User: The target is the REDY-like protein HapK from an Actinomycetes bacterium: MKIFVLYRLKDGVSFDTYKRWSLGEDQPTLRVHTDVARFSVYATTAADASTAPYDVVEEIEVADLEAWTRVTESSDVKALGPAFEGFVDPDSVCILLGEEIAE
The starting nanobody is: QVQLVESGGGLVQAGGSLRLSCAASGSIFSAADVGWYRQAPGKQRELVAAISSDGDTEYADSVKGRFTISRDNAKNTVYLQMNSLKPGDTAVYYCNLEIRLRFVELAYWGQGTQVTVSS

Structure prediction before any mutation:
Amino acid sequence: MKIFVLYRLKDGVSFDTYKRWSLGEDQPTLRVHTDVARFSVYATTAADASTAPYDVVEEIEVADLEAWTRVTESSDVKALGPAFEGFVDPDSVCILLGEEIAE
Amino acid sequence: QVQLVESGGGLVQAGGSLRLSCAASGSIFSAADVGWYRQAPGKQRELVAAISSDGDTEYADSVKGRFTISRDNAKNTVYLQMNSLKPGDTAVYYCNLEIRLRFVELAYWGQGTQVTVSS
Repeated sequence: MKIFVLYRLKDGVSFDTYKRWSLGEDQPTLRVHTDVARFSVYATTAADASTAPYDVVEEIEVADLEAWTRVTESSDVKALGPAFEGFVDPDSVCILLGEEIAE
Repeated sequence: QVQLVESGGGLVQAGGSLRLSCAASGSIFSAADVGWYRQAPGKQRELVAAISSDGDTEYADSVKGRFTISRDNAKNTVYLQMNSLKPGDTAVYYCNLEIRLRFVELAYWGQGTQVTVSS
């Protein structure tokens, strides 16, 4: 199953500082968990002249939410919480559970 | 969209028993903490019983020894067995499901089922 996590960074947060944390800490920590089949992080912008509702989209692939919960409740992933909360506007966070539309 | 559907409410005499059921749609049930709350007219909604994704249970003092919460993850269903019912147990009973995803806590509620205990 897919999990999409969408959010804005807080005003005043440097995107380069977020990017260094994402590449150096967040992504490597999550990718060591065998329950995580995919973890990809995208910087996003609006295709038109409007303000984008989200700065970042995370794409996560796990077998099920039980597998994802095992990952997020691990001590190494929990340790990411303070930094995530420091970068991310909490009111912007949107979580989508995706099933591929396929035959 | 997660939907919670309660059933098993009704009218029962004091000392009687009822079993409430709550069926969850979607894929999040087995990873979630689930529980039962109740609200009597003019009162605040209060916790009755909860069961974690790991199976740990919690009960309000007023129902300990009389009520038993259980879950069946294969059926995406939580149950509340209510024994030795008292008129004071009369309330609307709500199913609740809570899950934490990517440091975000999500909560879902059912529509409620009426339990009326006559003396």
Where does it sit?

Model: Its CDR1 meets the target's helical Leu65 and Glu66, while CDR3 reaches strand residues Val5, Glu58 and Ile95 and helical residues including Asp26 and Phe84. All structures and binding outcomes here are computed, not measured. Numbering is sequential along each chain, not by an antibody scheme. Mutated residues are the nanobody's, and the partners they touch are the target's. The reference is the best design so far.

User: Arg102 salt-bridges Asp26 and Glu58 and packs against Val5 and Phe84. Phe103 contacts Val77, Leu80, Gly81 and Phe84, and Val104 contacts Val93 and Ile95. Quick check on R102N+F103M+V104Y: gain, loss or wash?

Model: A large predicted loss, with no reliable pose. Losing the positive charge may matter, but the mutations can't be separated.

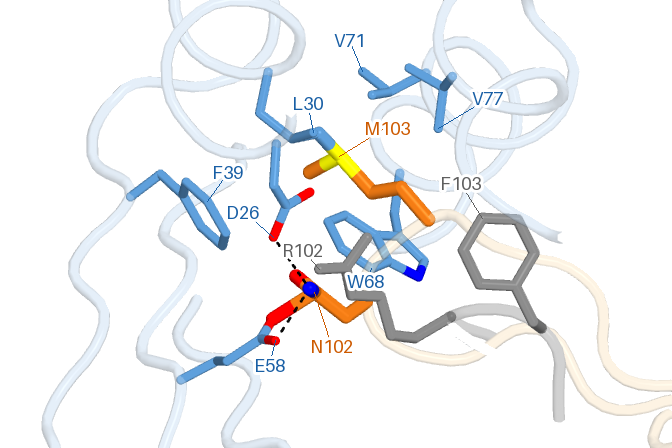
R102N and F103M near target Asp26, Glu58 and Val77, with old side chains gray, new ones orange and target residues blue. The close-ups each come from a single predicted structure, whose polar contacts are dashed; the text goes by what most predictions agree on, which may be fewer bonds.

User: Ser30 hydrogen-bonds to Glu66, Arg100 grazes Thr72 and Glu73, and Phe103 lies against Phe84. Characterise S30W+R100A+F103L.

Model: Strongly unfavourable in the prediction, and placement is uncertain. Tryptophan may be too bulky beside Glu66.

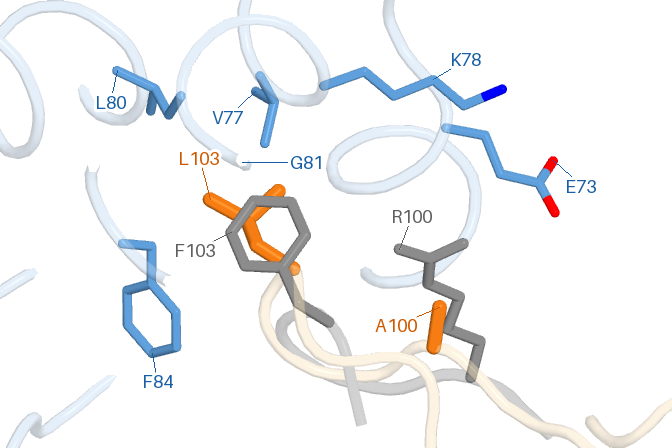
F103L and R100A near target Glu73, Val77 and Phe84.

User: Ala31 rests on Leu65 and Glu66, and Arg102 pairs with Asp26 and Glu58. Is A31W+R102F expected to enhance or reduce affinity?

Model: Expected to reduce it sharply, with no convincing pose. Phenylalanine cannot pair with acids, and tryptophan may crowd the helix.

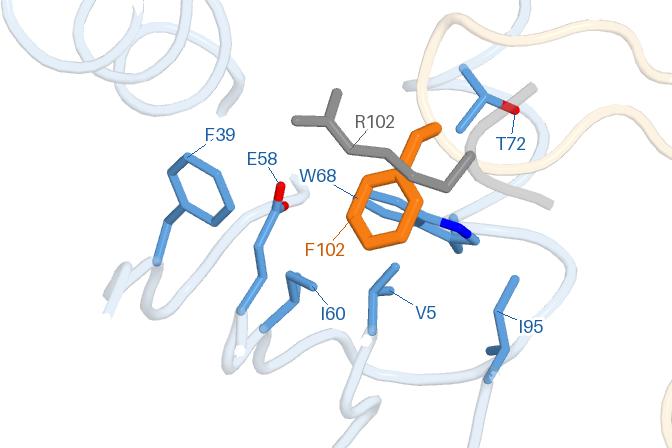
R102F near target Val5, Glu58 and Trp68.

User: Ser27 brushes Met1, Leu65 and Leu97, and Arg102 bridges the acids. S27G+R102K: gain, loss or wash?

Model: A large computed loss, without a dependable pose. Lysine keeps the charge, so arginine's reach and forked hydrogen bonding may matter, though glycine could also loosen CDR1.

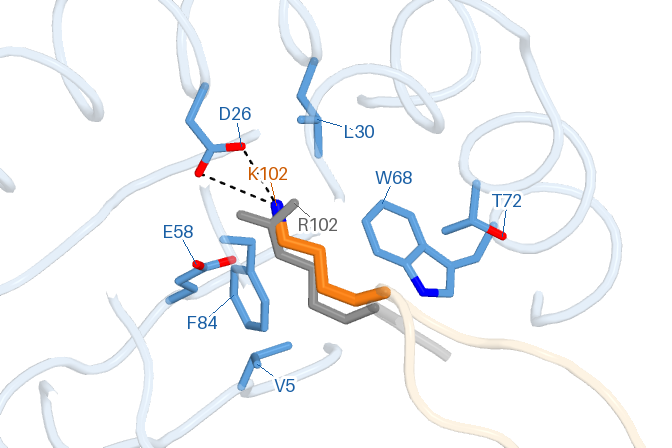
R102K near target Asp26 and Glu58.

User: From those same contacts, what does S27W+R102N do?

Model: Predicted binding suffers badly, and no clear pose emerges. Asparagine is probably too short and neutral to replace arginine.

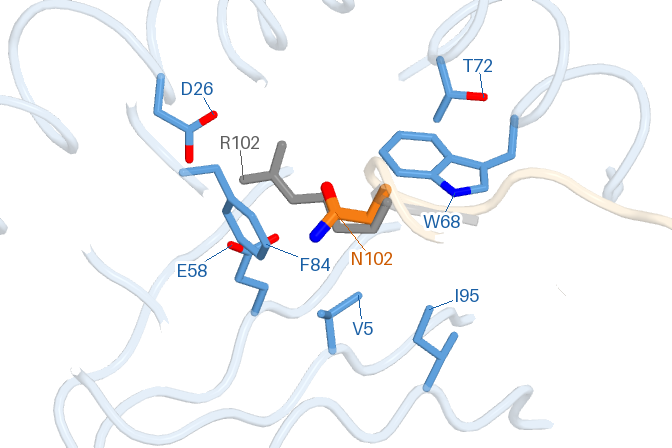
R102N near target Asp26, Glu58 and Phe84.

User: Ser30 bonds to Glu66, Ile99 skims Leu65, and Arg102 holds its salt bridges. Is S30T+I99F+R102Y enhancing or reducing?

Model: Expected to be strongly reducing, with placement unresolved. The missing arginine is a plausible cause.

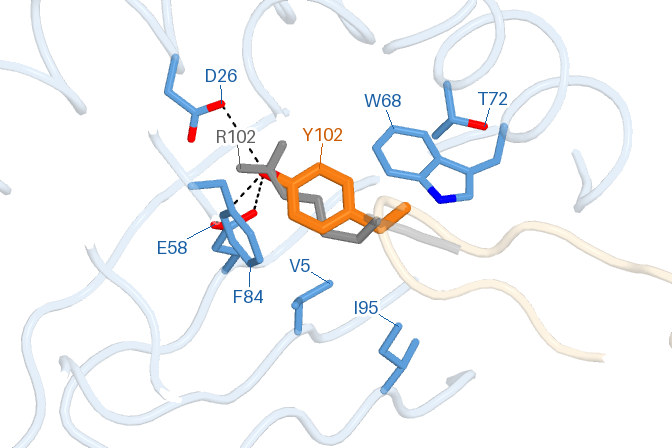
R102Y near target Asp26, Glu58 and Trp68.

User: Ser53 and Leu106 have no steady partners, and Arg100 grazes Thr72 and Glu73. S53Y+R100V+L106Y: gain, loss or wash?

Model: A predicted gain, and this becomes the reference. Tyr53 packs against Thr69 and Glu73, Tyr106 against Ile95, and Val100 skims Thr72. The nanobody's Ala31 gains a backbone hydrogen bond to target Thr69. The rings probably widen the interface, though neither is tested alone.

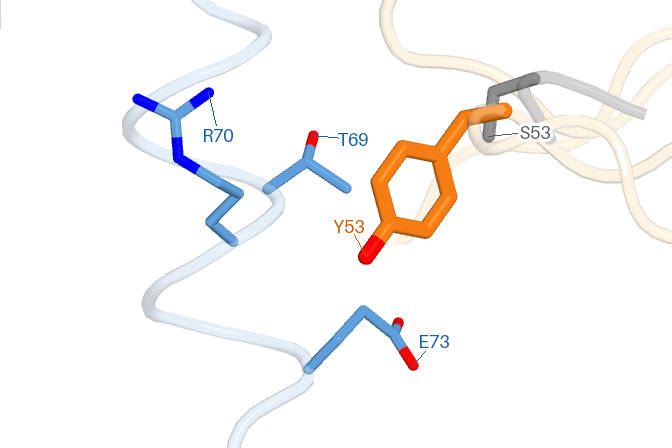
S53Y near target Thr69, Arg70 and Glu73.

User: Tyr53 covers Thr69 and Glu73, and Arg102 pairs with the acids. Characterise Y53E+R102D.

Model: Very unfavourable as modelled, with no trustworthy pose. Both mutations put negative charge near target acids, which likely repel it.

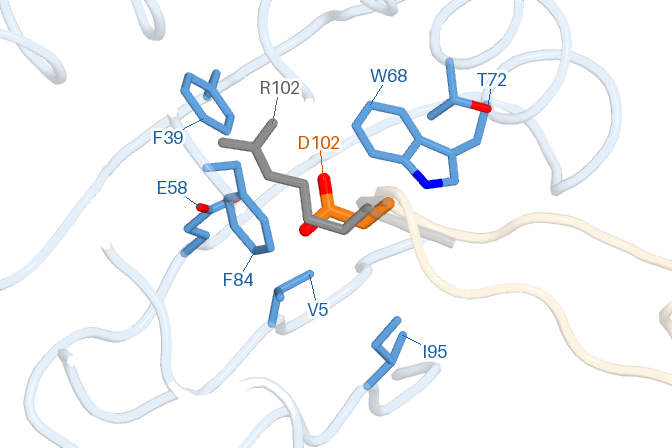
R102D near target Val5, Glu58 and Phe84.

User: Ala31 touches Leu65 and Glu66 and bonds to Thr69, while Phe103 covers Val77, Leu80, Gly81 and Phe84. Is A31G+F103L enhancing or reducing?

Model: Expected to be enhancing, and both mutations carry forward. Gly31 keeps the backbone bond but sheds the packing, and Leu103 loses Gly81. The nanobody's Tyr53 gains Glu66, while its Val104 loses Val93. Glycine may ease the fit against the helix, but the contacts don't clearly explain the gain.

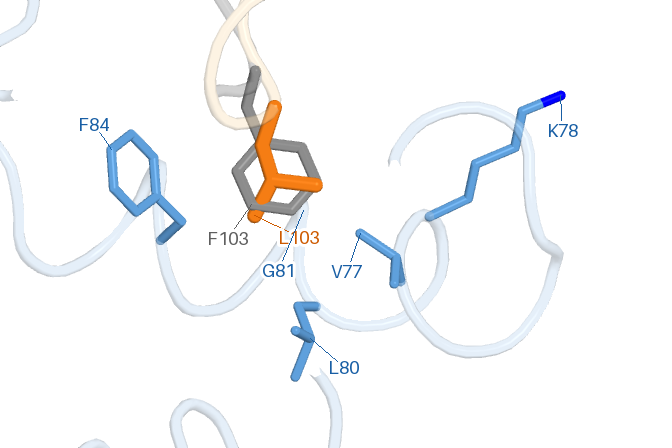
F103L near target Val77, Leu80 and Phe84.

User: Ser27 brushes Leu65 and Leu97, Gly31 bonds to Thr69, and Leu101 rests on Ile95. S27Y+G31Q+L101V: gain, loss or wash?

Model: A heavy predicted loss, without a reliable pose. Glutamine may not fit where the backbone approaches the helix.

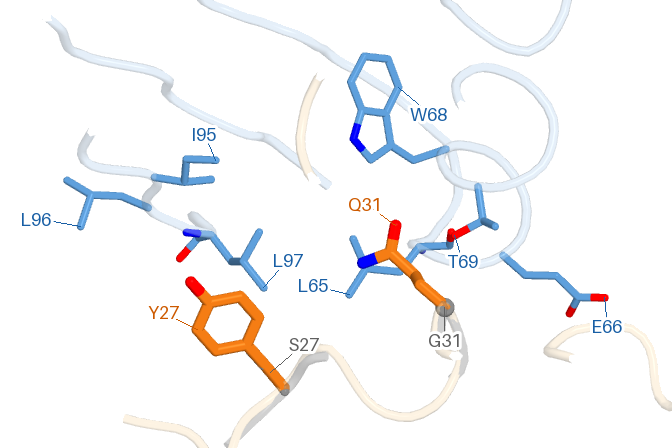
G31Q and S27Y laid onto the reference's pose, near target Leu65, Thr69 and Leu97.

User: Tyr53 contacts Glu66, Thr69 and Arg70, Val100 skims Trp68, Thr72 and Glu73, and Leu101 meets Ile95. Characterise Y53Q+V100I+L101I.

Model: Modelled binding suffers greatly, and placement is uncertain. Losing the flat ring could be responsible, as could altered branching in CDR3.

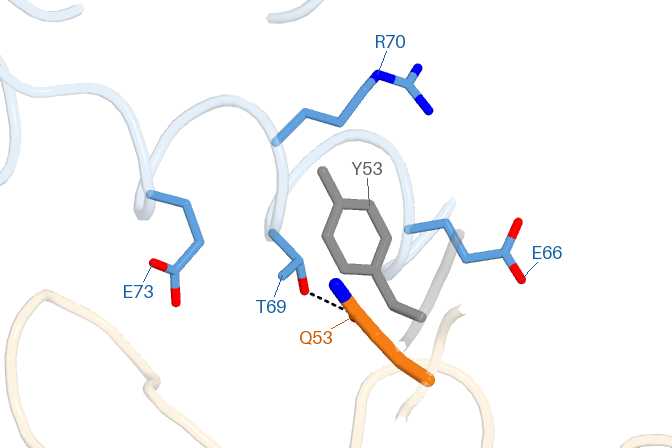
Y53Q near target Glu66, Thr69 and Arg70.

User: Val34 and Ala107 lack steady partners, and Leu103 contacts Val77, Leu80 and Phe84. Is V34L+L103F+A107S enhancing or reducing?

Model: Expected to be enhancing, making it the reference. Phe103 regains Gly81, and the nanobody's Val104 gains Val93 and Ile95. Its Arg102 loses packing on Glu58 but keeps the salt bridge. Leu34 and Ser107 still lack partners, so any effect is probably indirect. Swaps at 103 have accompanied gains in both directions, so phenylalanine alone can't take credit.

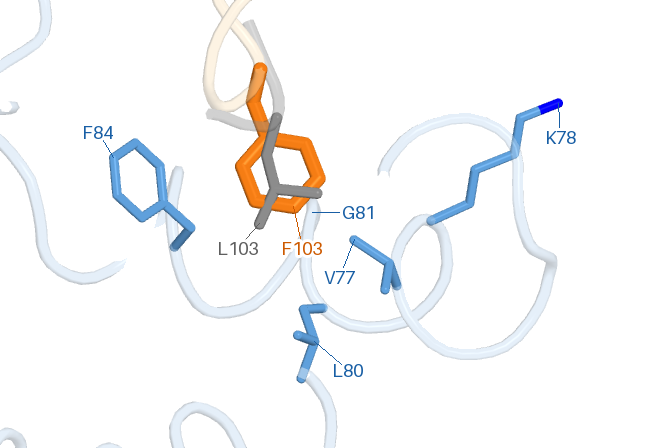
L103F near target Val77, Gly81 and Phe84.

User: Ile28 packs against Leu65, Ser30 grazes Leu65 and Glu66, and Phe103 covers its helical patch. I28S+S30T+F103L: gain, loss or wash?

Model: A large predicted loss. Ser28 has no steady contact, Thr30 meets Glu66, and Leu103 loses Gly81. The nanobody's Arg102 regains packing on Glu58, but its Val104 leaves Ile95. Since leucine was tolerated at 103, losing Ile28's hydrophobic contact is the likelier cause.

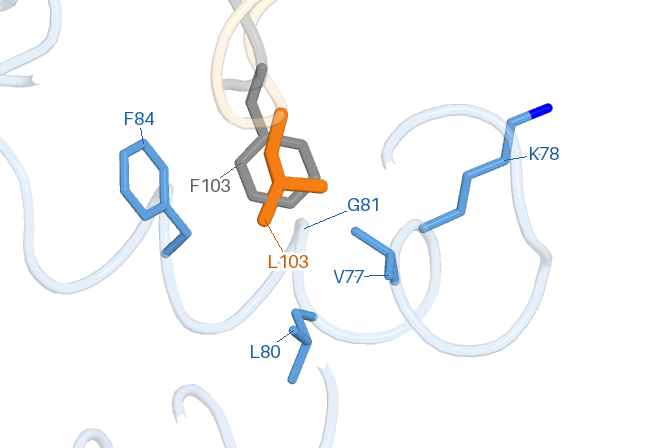
F103L near target Val77, Leu80 and Phe84.

User: Gly31 bonds to Thr69, Ile99 brushes Leu65 and Thr69, and Val104 contacts Val93 and Ile95. Characterise G31I+I99E+V104E.

Model: Strongly unfavourable by prediction, with no convincing pose. Burying glutamates against hydrophobic residues is probably costly, and isoleucine may crowd position 31.

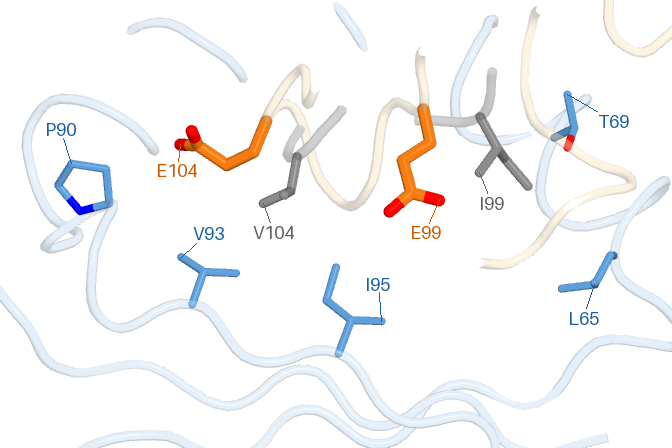
V104E and I99E near target Leu65, Val93 and Ile95.

User: Ser30 grazes Leu65 and Glu66, Tyr53 covers Thr69, Arg70 and Glu73, and Phe103 spans Val77 to Phe84. Is S30R+Y53S+F103L enhancing or reducing?

Model: Expected to be sharply reducing. Arg30 packs against Glu66 and Leu103 keeps the patch, but Ser53 only brushes Thr69. The nanobody's Gly31 loses its hydrogen bond and Val104 loses Ile95. New packing from its Ile99 to Thr69 and a backbone bond from its Val100 to Thr72 apparently don't compensate.

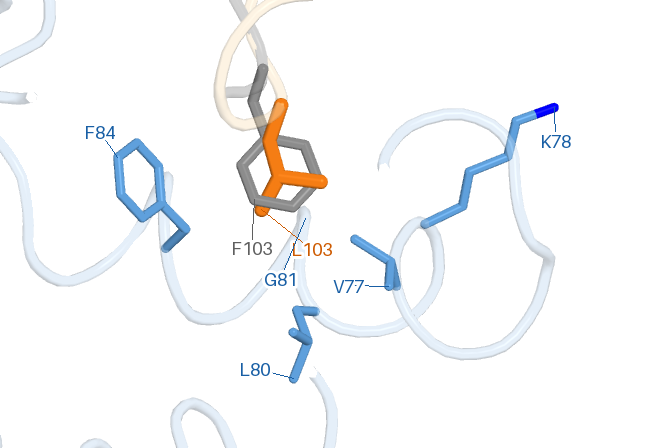
F103L near target Leu80, Gly81 and Phe84.

User: With Ser30 and Tyr53 starting from those same contacts, is S30G+Y53S a gain, loss or wash?

Model: A large computed loss. Gly30 skims Glu66, and Ser53 skims Thr69 and Glu73. The nanobody's Ile99 gains Thr69, but its Gly31 bond again disappears and its Asp33 approaches the like-charged target Glu73. The ring may help seat the neighbouring loop.

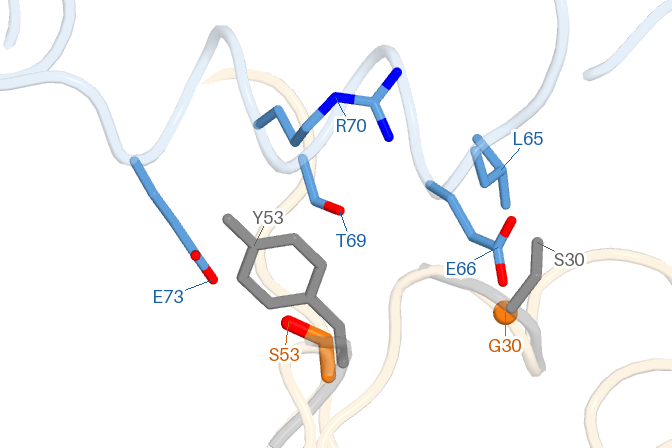
Y53S and S30G near target Glu66, Thr69 and Glu73.

User: Ser27 brushes Leu65 and Leu97, and Tyr53 lies on Thr69, Arg70 and Glu73. Characterise S27D+Y53F.

Model: Neutral: predicted binding is about the same, so the reference stays. Asp27 keeps the light contacts, and Phe53 packs against Glu66, Thr69 and Arg70. The ring seems to matter more than its hydroxyl.

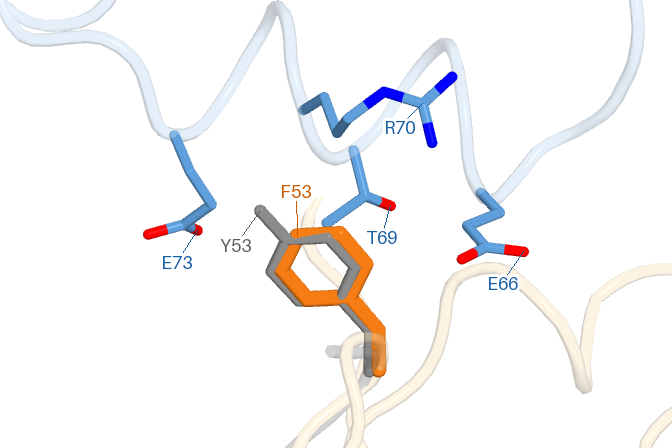
Y53F near target Glu66, Thr69 and Arg70.

User: Ile99 grazes Leu65 and Thr69, and Arg102 bridges Asp26 and Glu58. Is I99N+R102Y enhancing or reducing?

Model: Expected to be strongly reducing. Asn99 only skims Thr69. Tyr102 packs against Val5, Glu58, Trp68 and Phe84 and hydrogen-bonds to both acids, but neutral bonds probably can't replace salt bridges.

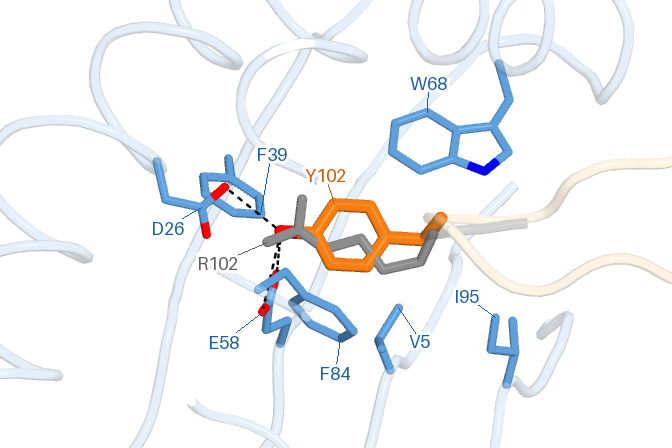
R102Y near target Asp26, Glu58 and Trp68.

User: Ile28 meets Leu65, Leu101 meets Ile95, and Phe103 covers its helical patch. I28V+L101R+F103W: gain, loss or wash?

Model: A large predicted loss, with no dependable pose. Arginine likely suits Ile95 poorly, and tryptophan may overfill the patch.

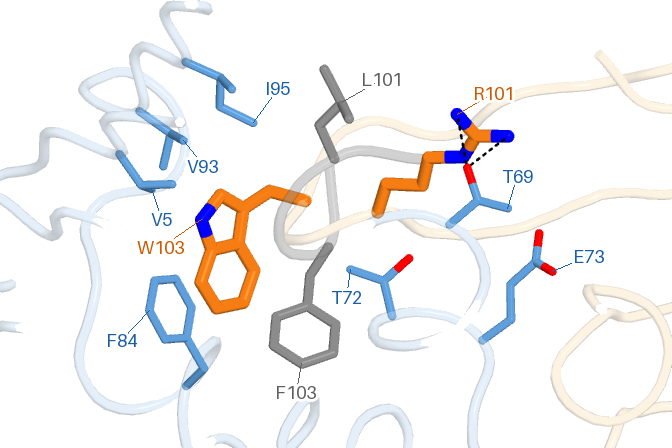
F103W and L101R near target Phe84, Val93 and Ile95.

User: Which design comes out best, and what does this target want?

Model: The best carries A31G+V34L+S53Y+R100V+L106Y+A107S: QVQLVESGGGLVQAGGSLRLSCAASGSIFSGADLGWYRQAPGKQRELVAAISYDGDTEYADSVKGRFTISRDNAKNTVYLQMNSLKPGDTAVYYCNLEIVLRFVEYSYWGQGTQVTVSS

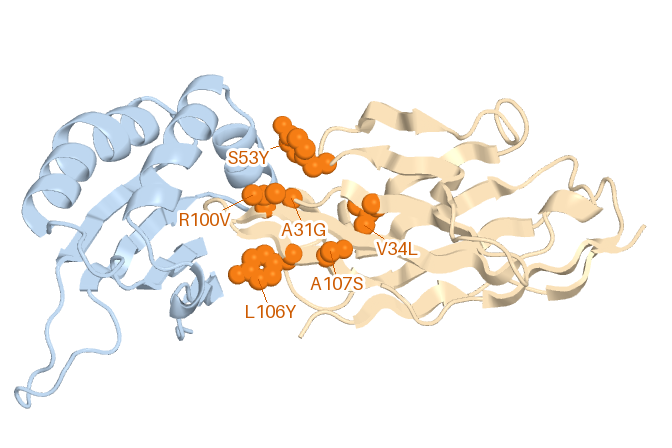
The final complex, with target pale blue, nanobody pale orange and side chains that differ from the start as orange spheres.

It is predicted to bind far better than the start, with a confidently modelled interface. Since mutations always come in groups, each position's role is inferred.

The predictions favour arginine at nanobody position 102, pairing with target Asp26 and Glu58. Every variant replacing it fares far worse, even with lysine. Around it they favour hydrophobic packing: phenylalanine or leucine at 103 against target Val77, Leu80 and Phe84, and Leu101, Val104 and Tyr106 against target Ile95. Along the target's helix, they favour Ile28 on Leu65, a small residue at 31 whose backbone bonds to Thr69, and an aromatic ring at 53 over Thr69 and Arg70. They disfavour bulk at 31, small or polar replacements for that ring, charges against the hydrophobic strand, and acids facing the target's acids.